# Mutating an antibody Fv against a Verrucomicrobiota amino acid decarboxylase

The target is an amino acid decarboxylase from Verrucomicrobiota, possibly a single domain of it: MDYGIQLGRRFRALKAWVIWRSLGRQGIMARLREQIRLANLLADWIKTDNRFELAARVSMGVVCFRFVGANEKKLDNLNSELVEQINASGRAYLTQTKLRGRTVMRVGFGNVLTTEGHVRKVWQIIQETASKL

The starting Fv, numbered sequentially along each chain, is: VH: EVQLQESGPSLVKPSQTLSLTCSVTGDSVTSSRWSWIRKFPGNKLEYMGYIDTVESTSYHPSLKSRISITRDTSKNQYYLQLNSVTTEDTATYYCARRGDMYWGQGTSVTVSS VL: DIVLTQSPATLSVTPGDSVSLSCRASQSVIKYLHWYQQKSHESPRLLIKYATELESGIPSRFSGSGSGTDFTLSINSVETEDFGMYFCQQLARFPYTFGGGTKLEIK

The predicted pose of the binder on its target:
Amino acid sequence: MDYGIQLGRRFRALKAWVIWRSLGRQGIMARLREQIRLANLLADWIKTDNRFELAARVSMGVVCFRFVGANEKKLDNLNSELVEQINASGRAYLTQTKLRGRTVMRVGFGNVLTTEGHVRKVWQIIQETASKL
Amino acid sequence: EVQLQESGPSLVKPSQTLSLTCSVTGDSVTSSRWSWIRKFPGNKLEYMGYIDTVESTSYHPSLKSRISITRDTSKNQYYLQLNSVTTEDTATYYCARRGDMYWGQGTSVTVSS
Amino acid sequence: DIVLTQSPATLSVTPGDSVSLSCRASQSVIKYLHWYQQKSHESPRLLIKYATELESGIPSRFSGSGSGTDFTLSINSVETEDFGMYFCQQLARFPYTFGGGTKLEIK
Repeated sequence: MDYGIQLGRRFRALKAWVIWRSLGRQGIMARLREQIRLANLLADWIKTDNRFELAARVSMGVVCFRFVGANEKKLDNLNSELVEQINASGRAYLTQTKLRGRTVMRVGFGNVLTTEGHVRKVWQIIQETASKL
Repeated sequence: EVQLQESGPSLVKPSQTLSLTCSVTGDSVTSSRWSWIRKFPGNKLEYMGYIDTVESTSYHPSLKSRISITRDTSKNQYYLQLNSVTTEDTATYYCARRGDMYWGQGTSVTVSS
Repeated sequence: DIVLTQSPATLSVTPGDSVSLSCRASQSVIKYLHWYQQKSHESPRLLIKYATELESGIPSRFSGSGSGTDFTLSINSVETEDFGMYFCQQLARFPYTFGGGTKLEIK
């Protein structure tokens, strides 16, 4: 029975875990506030570009938007194409979904979009890719 | 076929609020981006701002502190409010879909005491 | 803001002439530039969208070219109904600014 060794490691791990949890809770709350700020920042940038429109109100780290820089009948295919090309670049990840029968793009904040610089780069990639449509 | 018609006062006194209505037929105010654009004496055009399909607004930076664009889906209308007007706000005001495709007839507004 | 500079300010022509109107942007607008015609006491009418696409119902004598910062509206064989003001508008970056216009007049 290896209880003595595990107890010693568990005690140090417990101490580290308590420190991590206390520090991480404050850090997690700050990160969530920053993710909301970054989502709204991206939404504001999207509103400045006539080729795009928001598809939903910004909600808890998710931005939904749609490319609208072409004739209406082409837009669903172009939005799917845009997501596919951006994701194929390997430098950003978007998802697509349907809202009210229209194909839209989603950006989720969390794992990848942690700084204003990251968000700005993703927006630049979206804009550059849309220019090639 | 989409039609846009501006309505509101033709004369407003300085420091008052200019309020204009755009009545939309042939389309829904919830399915497009709707703009206000004005043309000053001397043929200078200014894109004032828009309201989008989720009621998010964008305003020209020079107007941001005193402009409001809203909509009413039950009346199929959208509105411009411009607070604290001066004579520099004298212009012909247009509503437009997507800022570029279908324009209303325009309404002339004079700001004068 | 992106500044659009239109030239010439006035262009005097005889019906039947072919003309070109210039619009230059202070920074790239890619292809997101529209051309409008406005006659006296009328609303602007969209002629060309996305730099080169002729709007439905616009005569084929109108055409657009250019990308980036330099754009041209061409009218092949001007007709008497073509006289009036011509504006460009960029739609790449808010605020979606307009040029100062070119007046096309008879001479």

All structures and effects on binding described here are predicted by computation, and none has been measured.

## 1. VH V54L/R98Q

VH V54L/R98Q is expected to reduce affinity, so the starting design remains the baseline. VH V54 in CDR-H2 rests against target A56, and VH R98 in CDR-H3 forms a salt bridge with target E72. The mutant cannot be placed reliably. Leucine may crowd the first site and glutamine lacks the charge for the second, but their effects cannot be separated.

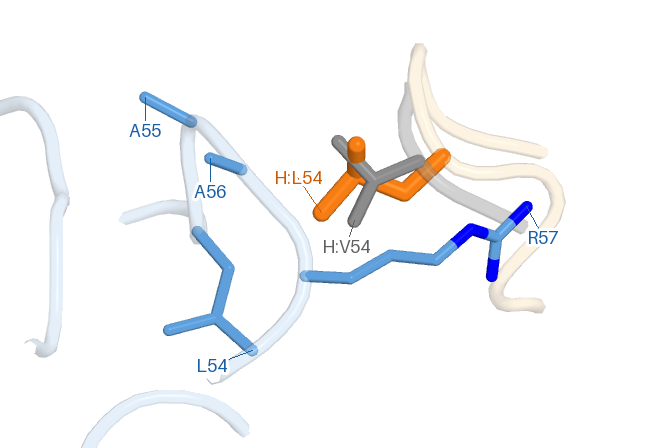
VH V54L near target L54, A55, A56 and R57, with the old side chain gray, the new one orange and target residues blue. These views use one predicted model apiece and draw its polar contacts as dashes; the text goes by what most predictions agree on, which may be fewer bonds.

## 2. VH Y50L/T53V

Lower affinity is expected for VH Y50L/T53V. In CDR-H2, Y50 hydrogen-bonds to the backbone of target K47, while T53 only grazes target E53 and L54. The mutant's binding mode is uncertain. Both mutations remove a hydroxyl, and losing the tyrosine's hydrogen bond is a plausible, untested cause.

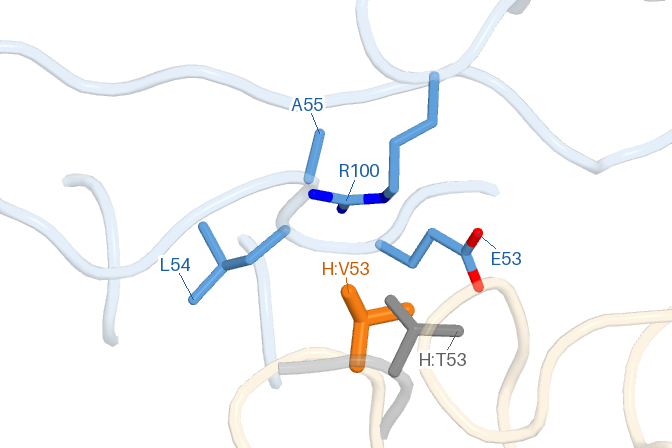
VH T53V beside target E53, L54, A55 and R100.

## 3. VL A92L/F94S

VL A92L/F94S is expected to enhance affinity and becomes the baseline. In CDR-L3, A92 only brushed target T48, and F94 had no stable contact. Now L92 lies against target R51 and pairs its backbone with that of N50, while S94 both touches T48 and hydrogen-bonds to it, backbone to backbone.

Nearby, VL Y32 gains contact with target G69 and VL L91 a backbone hydrogen bond to N50, although VL Y96 loses its hold on T48. Together, the mutations seem to seat CDR-L3 more closely along the end of a target helix and the loop that follows.

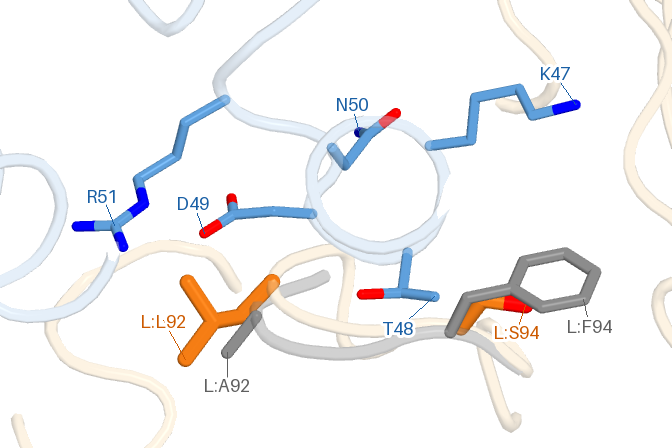
VL A92L/F94S along target K47, T48, D49, N50 and R51.

## 4. VL Y32D

VL Y32D is expected to reduce affinity sharply. The tyrosine in CDR-L1 covers target R51 and G69, and with aspartate no dependable complex emerges. A negative charge might seem suited to an arginine, but a short carboxylate probably cannot replace a broad ring spanning two loops.

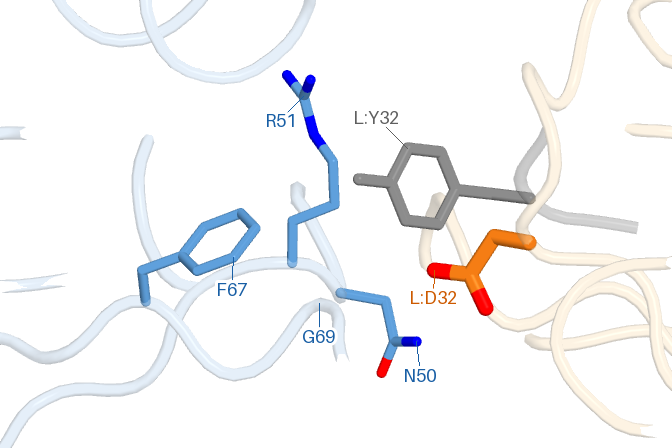
VL Y32D with target N50, R51, F67 and G69.

## 5. VL Y32F

The conservative VL Y32F is also expected to reduce affinity. Phenylalanine meets target R51 and G69 just as tyrosine does, so the contacts do not explain the loss. The hydroxyl apparently contributes something beyond the ring.

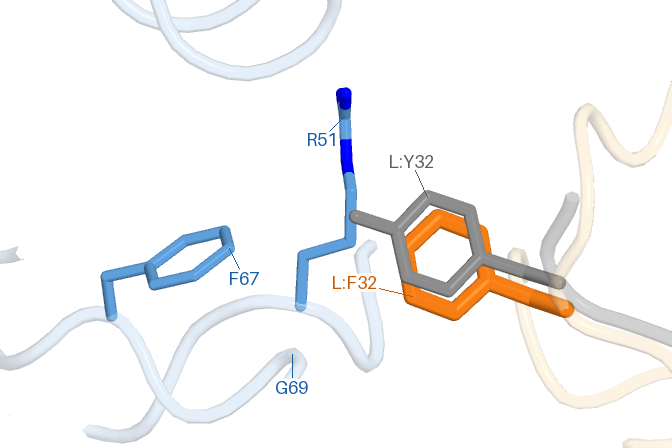
VL Y32F with target R51, F67 and G69.

## 6. VL L92M

With VL L92M, expected affinity falls. Methionine still lies against target R51, but the backbone hydrogen bond to N50 disappears. Branched leucine may hold the main chain in position better than this more flexible side chain.

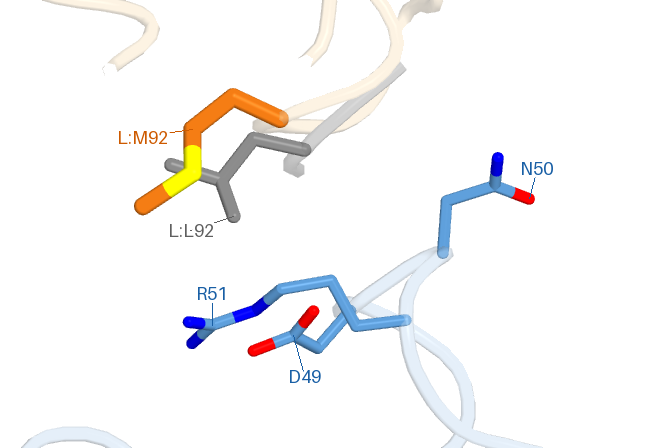
VL L92M beside target D49, N50 and R51.

## 7. VL I30A

VL I30A is expected to reduce affinity. The isoleucine in CDR-L1 reaches S131 on the target's C-terminal helix, whereas alanine, presumably too short, makes no lasting contact. A new contact between VH V54 and target L54 does not compensate.

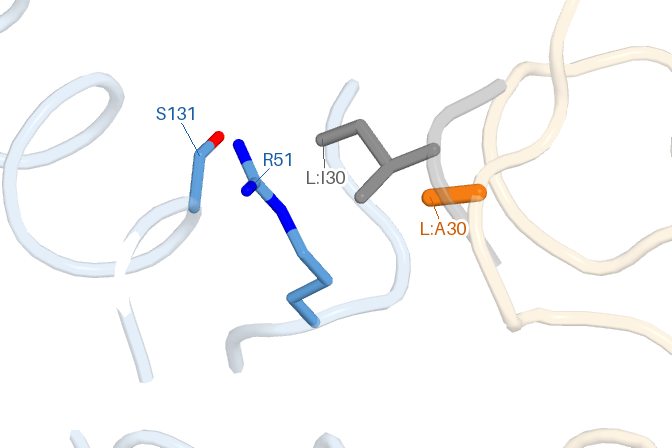
VL I30A near target R51 and S131.

## 8. VL L92N

A drop in affinity is expected from VL L92N. Asparagine only skims target T48 and N50, giving up leucine's contact with R51 and its backbone bond to N50. VH T53 and V54 gain contacts with target L54, but VH T57 loses its backbone hydrogen bond to K47. A polar amide is probably a poor partner for the hydrocarbon part of R51.

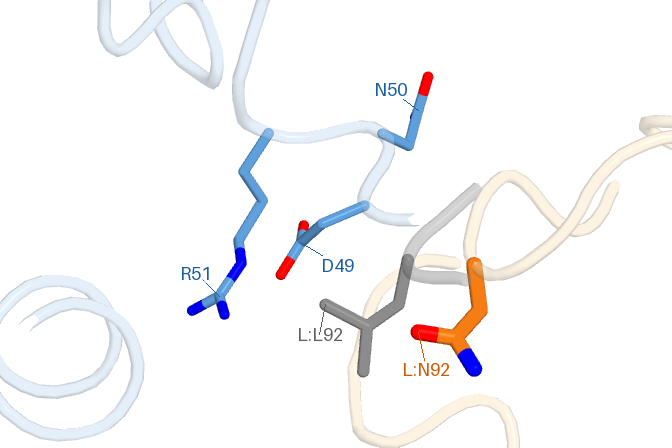
VL L92N beside target D49, N50 and R51.

## 9. VL K49I

The framework mutation VL K49I is expected to reduce affinity. Isoleucine settles against target N71, which lysine hardly reached, and VH gains hydrogen bonds to target R102 and L54. However, VH T57 loses its bond to K47, VL S94 its bond to T48, and VL L91 its side-chain contact with N50. The Fv appears to shift, trading central contacts for less useful peripheral ones.

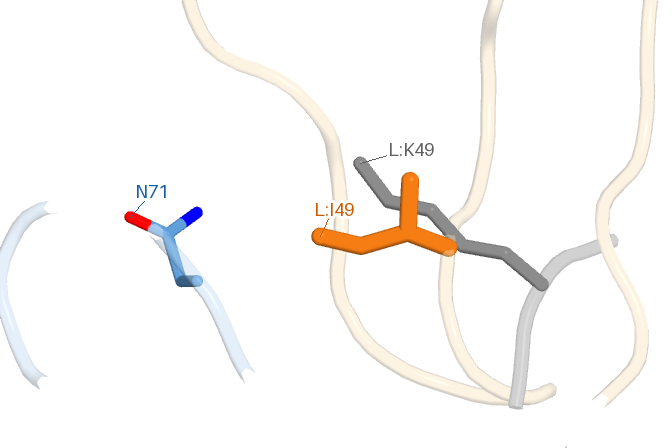
VL K49I next to target N71.

## 10. VL Y32T/L92W

A large loss of affinity is expected for VL Y32T/L92W. The original residues both lean on target R51, with Y32 also covering G69 and L92 bonding to the N50 backbone. The mutant has no well-defined placement. Threonine may be too small and tryptophan too bulky, though either alone could account for the result.

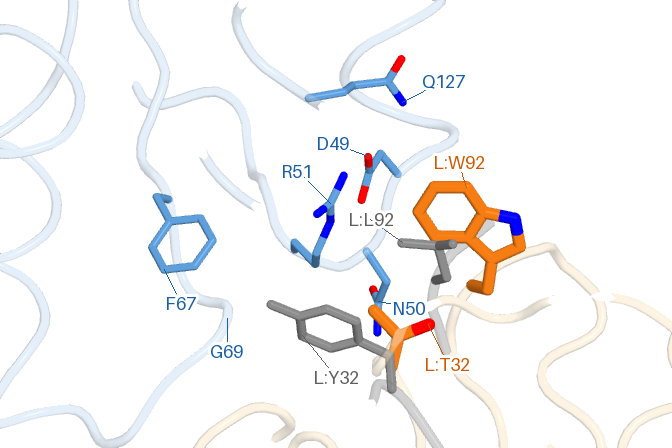
VL Y32T/L92W among target D49, N50, R51, F67, G69 and Q127.

## 11. VL R93I

VL R93I is expected to enhance affinity and joins A92L/F94S in the baseline. Arginine at this CDR-L3 position made only glancing contact with target T48 and Q127. Isoleucine fits against T48 and D49, and VL Y96 recovers its hydrogen bond to the T48 backbone. A compact, branched side chain likely suits the threonine's methyl group better than a long, charged one.

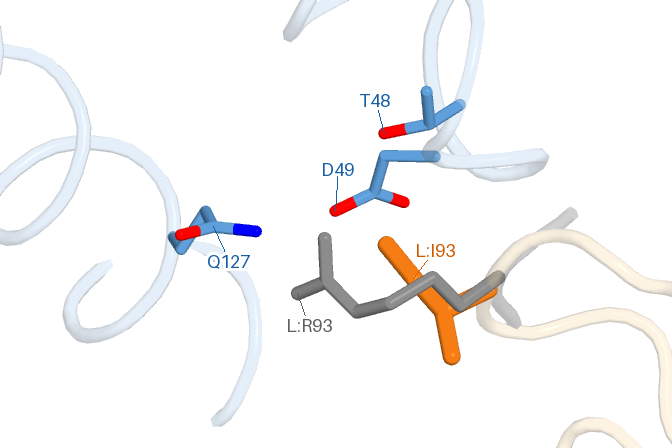
VL R93I with target T48, D49 and Q127.

## 12. VL Y32D

Repeated on the new baseline, VL Y32D is again expected to reduce affinity greatly. Without the ring over target R51 and G69, the Fv cannot be positioned with confidence. The altered CDR-L3 does not seem to relieve the dependence on this tyrosine.

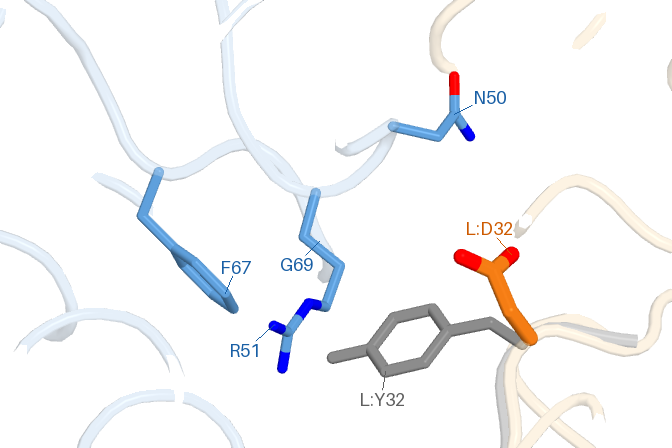
VL Y32D in the I93 background, with target N50, R51, F67 and G69.

## 13. VH S58L

Higher affinity is expected for VH S58L, which is carried into the baseline. Serine at this CDR-H2 position touched target K47 and hydrogen-bonded to its backbone. Leucine gives up that bond but spans both K47 and T48. VH Y50 now also rests against K47 and VL Y96 bonds to its backbone, while VH R98 loses a hydrogen bond to N50. Covering the nonpolar parts of lysine and threonine, with a neighbor bonding to the backbone, appears to outweigh these losses.

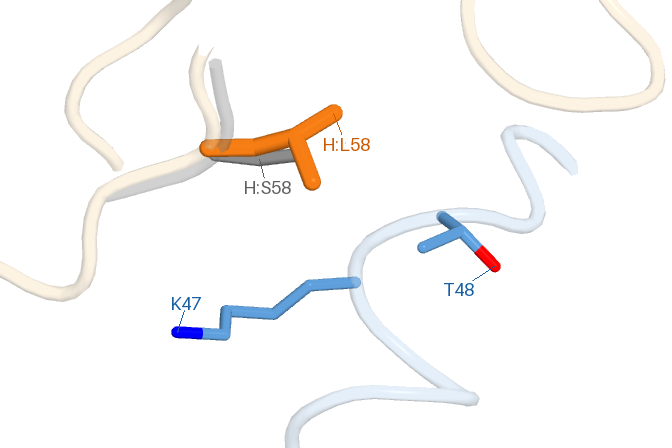
VH S58L against target K47 and T48.

## 14. VH D52L/VL S94A

VH D52L/VL S94A is expected to reduce affinity substantially. Position 52 in CDR-H2 stays at the fringe of the target strand near L54, and VL A94 keeps serine's contact and backbone bond with T48. The changes lie elsewhere: VH R33 gains a salt bridge to target E53, but VH Y50 no longer rests against K47, nor VL I93 against T48. The replaced polar groups may have supported the binder's loops, although neither mutation is tested alone.

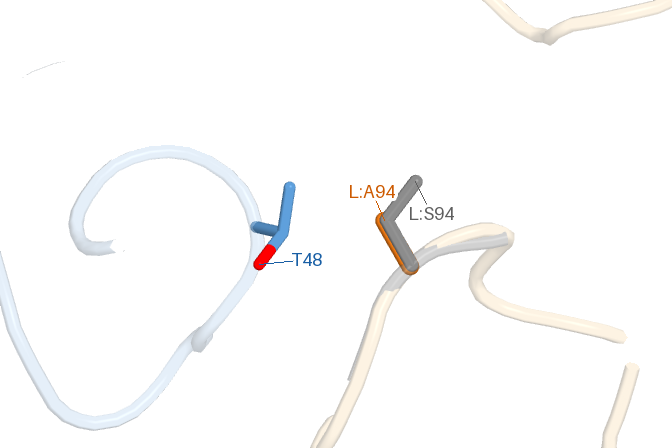
VL S94A next to target T48.

## 15. VH L58Y/VL Y50V

Expected affinity falls steeply with VH L58Y/VL Y50V. VH Y58 keeps leucine's contact with target T48 but loses K47. In CDR-L2, valine abandons the contacts that VL Y50 made with target G69 and A70. VL Y32 also slips off G69, VL I93 leaves T48, and VL Y96 loses its bond to K47. Both patches loosen, so the loss cannot be assigned to one mutation.

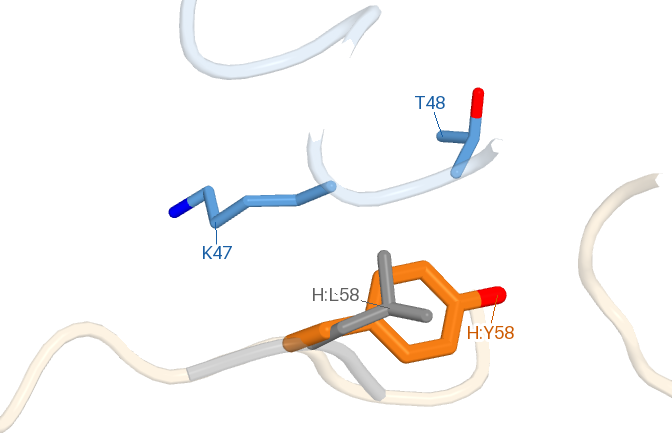
VH L58Y against target K47 and T48.

## 16. VH T57V/L58Y

VH T57V/L58Y is likewise expected to reduce affinity markedly. V57 preserves threonine's backbone hydrogen bond to target K47, but Y58 only grazes K47 and loses T48. VH Y50 and VL I93 also lose their side-chain contacts with K47 and T48, respectively. Tyrosine covers less of this site than leucine in both trials containing it, which suggests a poor fit, though it is never isolated.

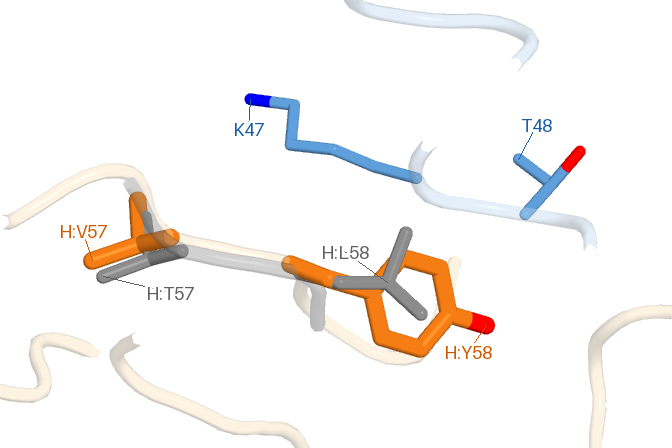
VH T57V/L58Y beside target K47 and T48.

## The best design and what the target favors

The best design comes from trial 13 and combines VH S58L with VL A92L/R93I/F94S. Its interface is modelled with confidence, and its expected affinity is far above that of the start.

Its sequence is: VH: EVQLQESGPSLVKPSQTLSLTCSVTGDSVTSSRWSWIRKFPGNKLEYMGYIDTVESTLYHPSLKSRISITRDTSKNQYYLQLNSVTTEDTATYYCARRGDMYWGQGTSVTVSS VL: DIVLTQSPATLSVTPGDSVSLSCRASQSVIKYLHWYQQKSHESPRLLIKYATELESGIPSRFSGSGSGTDFTLSINSVETEDFGMYFCQQLLISPYTFGGGTKLEIK

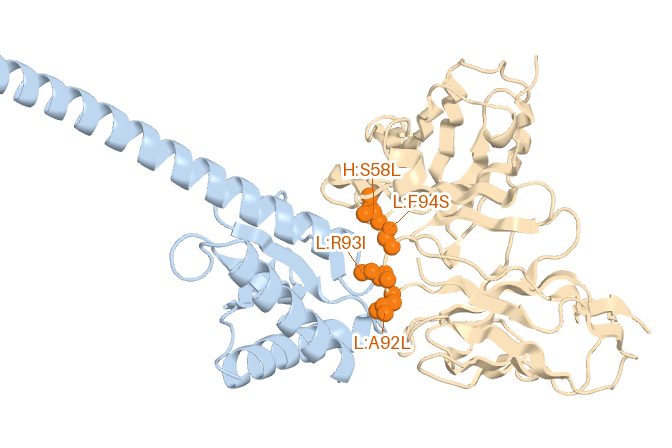
The final complex, with the target pale blue, the binder pale orange and the side chains that differ from the start as orange spheres.

The predictions favor an interface centered on target K47 through R51. Branched hydrophobic side chains suit this stretch: leucine at VH 58 over K47 and T48, isoleucine at VL 93 over T48 and D49, and leucine at VL 92 against R51. Hydrogen bonds accompany them, from the side chains of VH R33, Y50 and S56 and VL Y96, and from the backbones of VH T57 and VL L91, L92 and S94. A small serine at VL 94 fits this arrangement, though it is only tested alongside other mutations.

Around that center, the predictions favor tyrosine at VL 32 over target R51 and G69, and a side chain at VL 30 large enough to reach S131. VL Y50, against target G69 and A70, is probably worth keeping too. They disfavor aspartate or even phenylalanine at VL 32, methionine or asparagine at VL 92, and probably tyrosine at VH 58. They also weigh against new peripheral contacts that come at the cost of the hold on target K47, T48 and N50.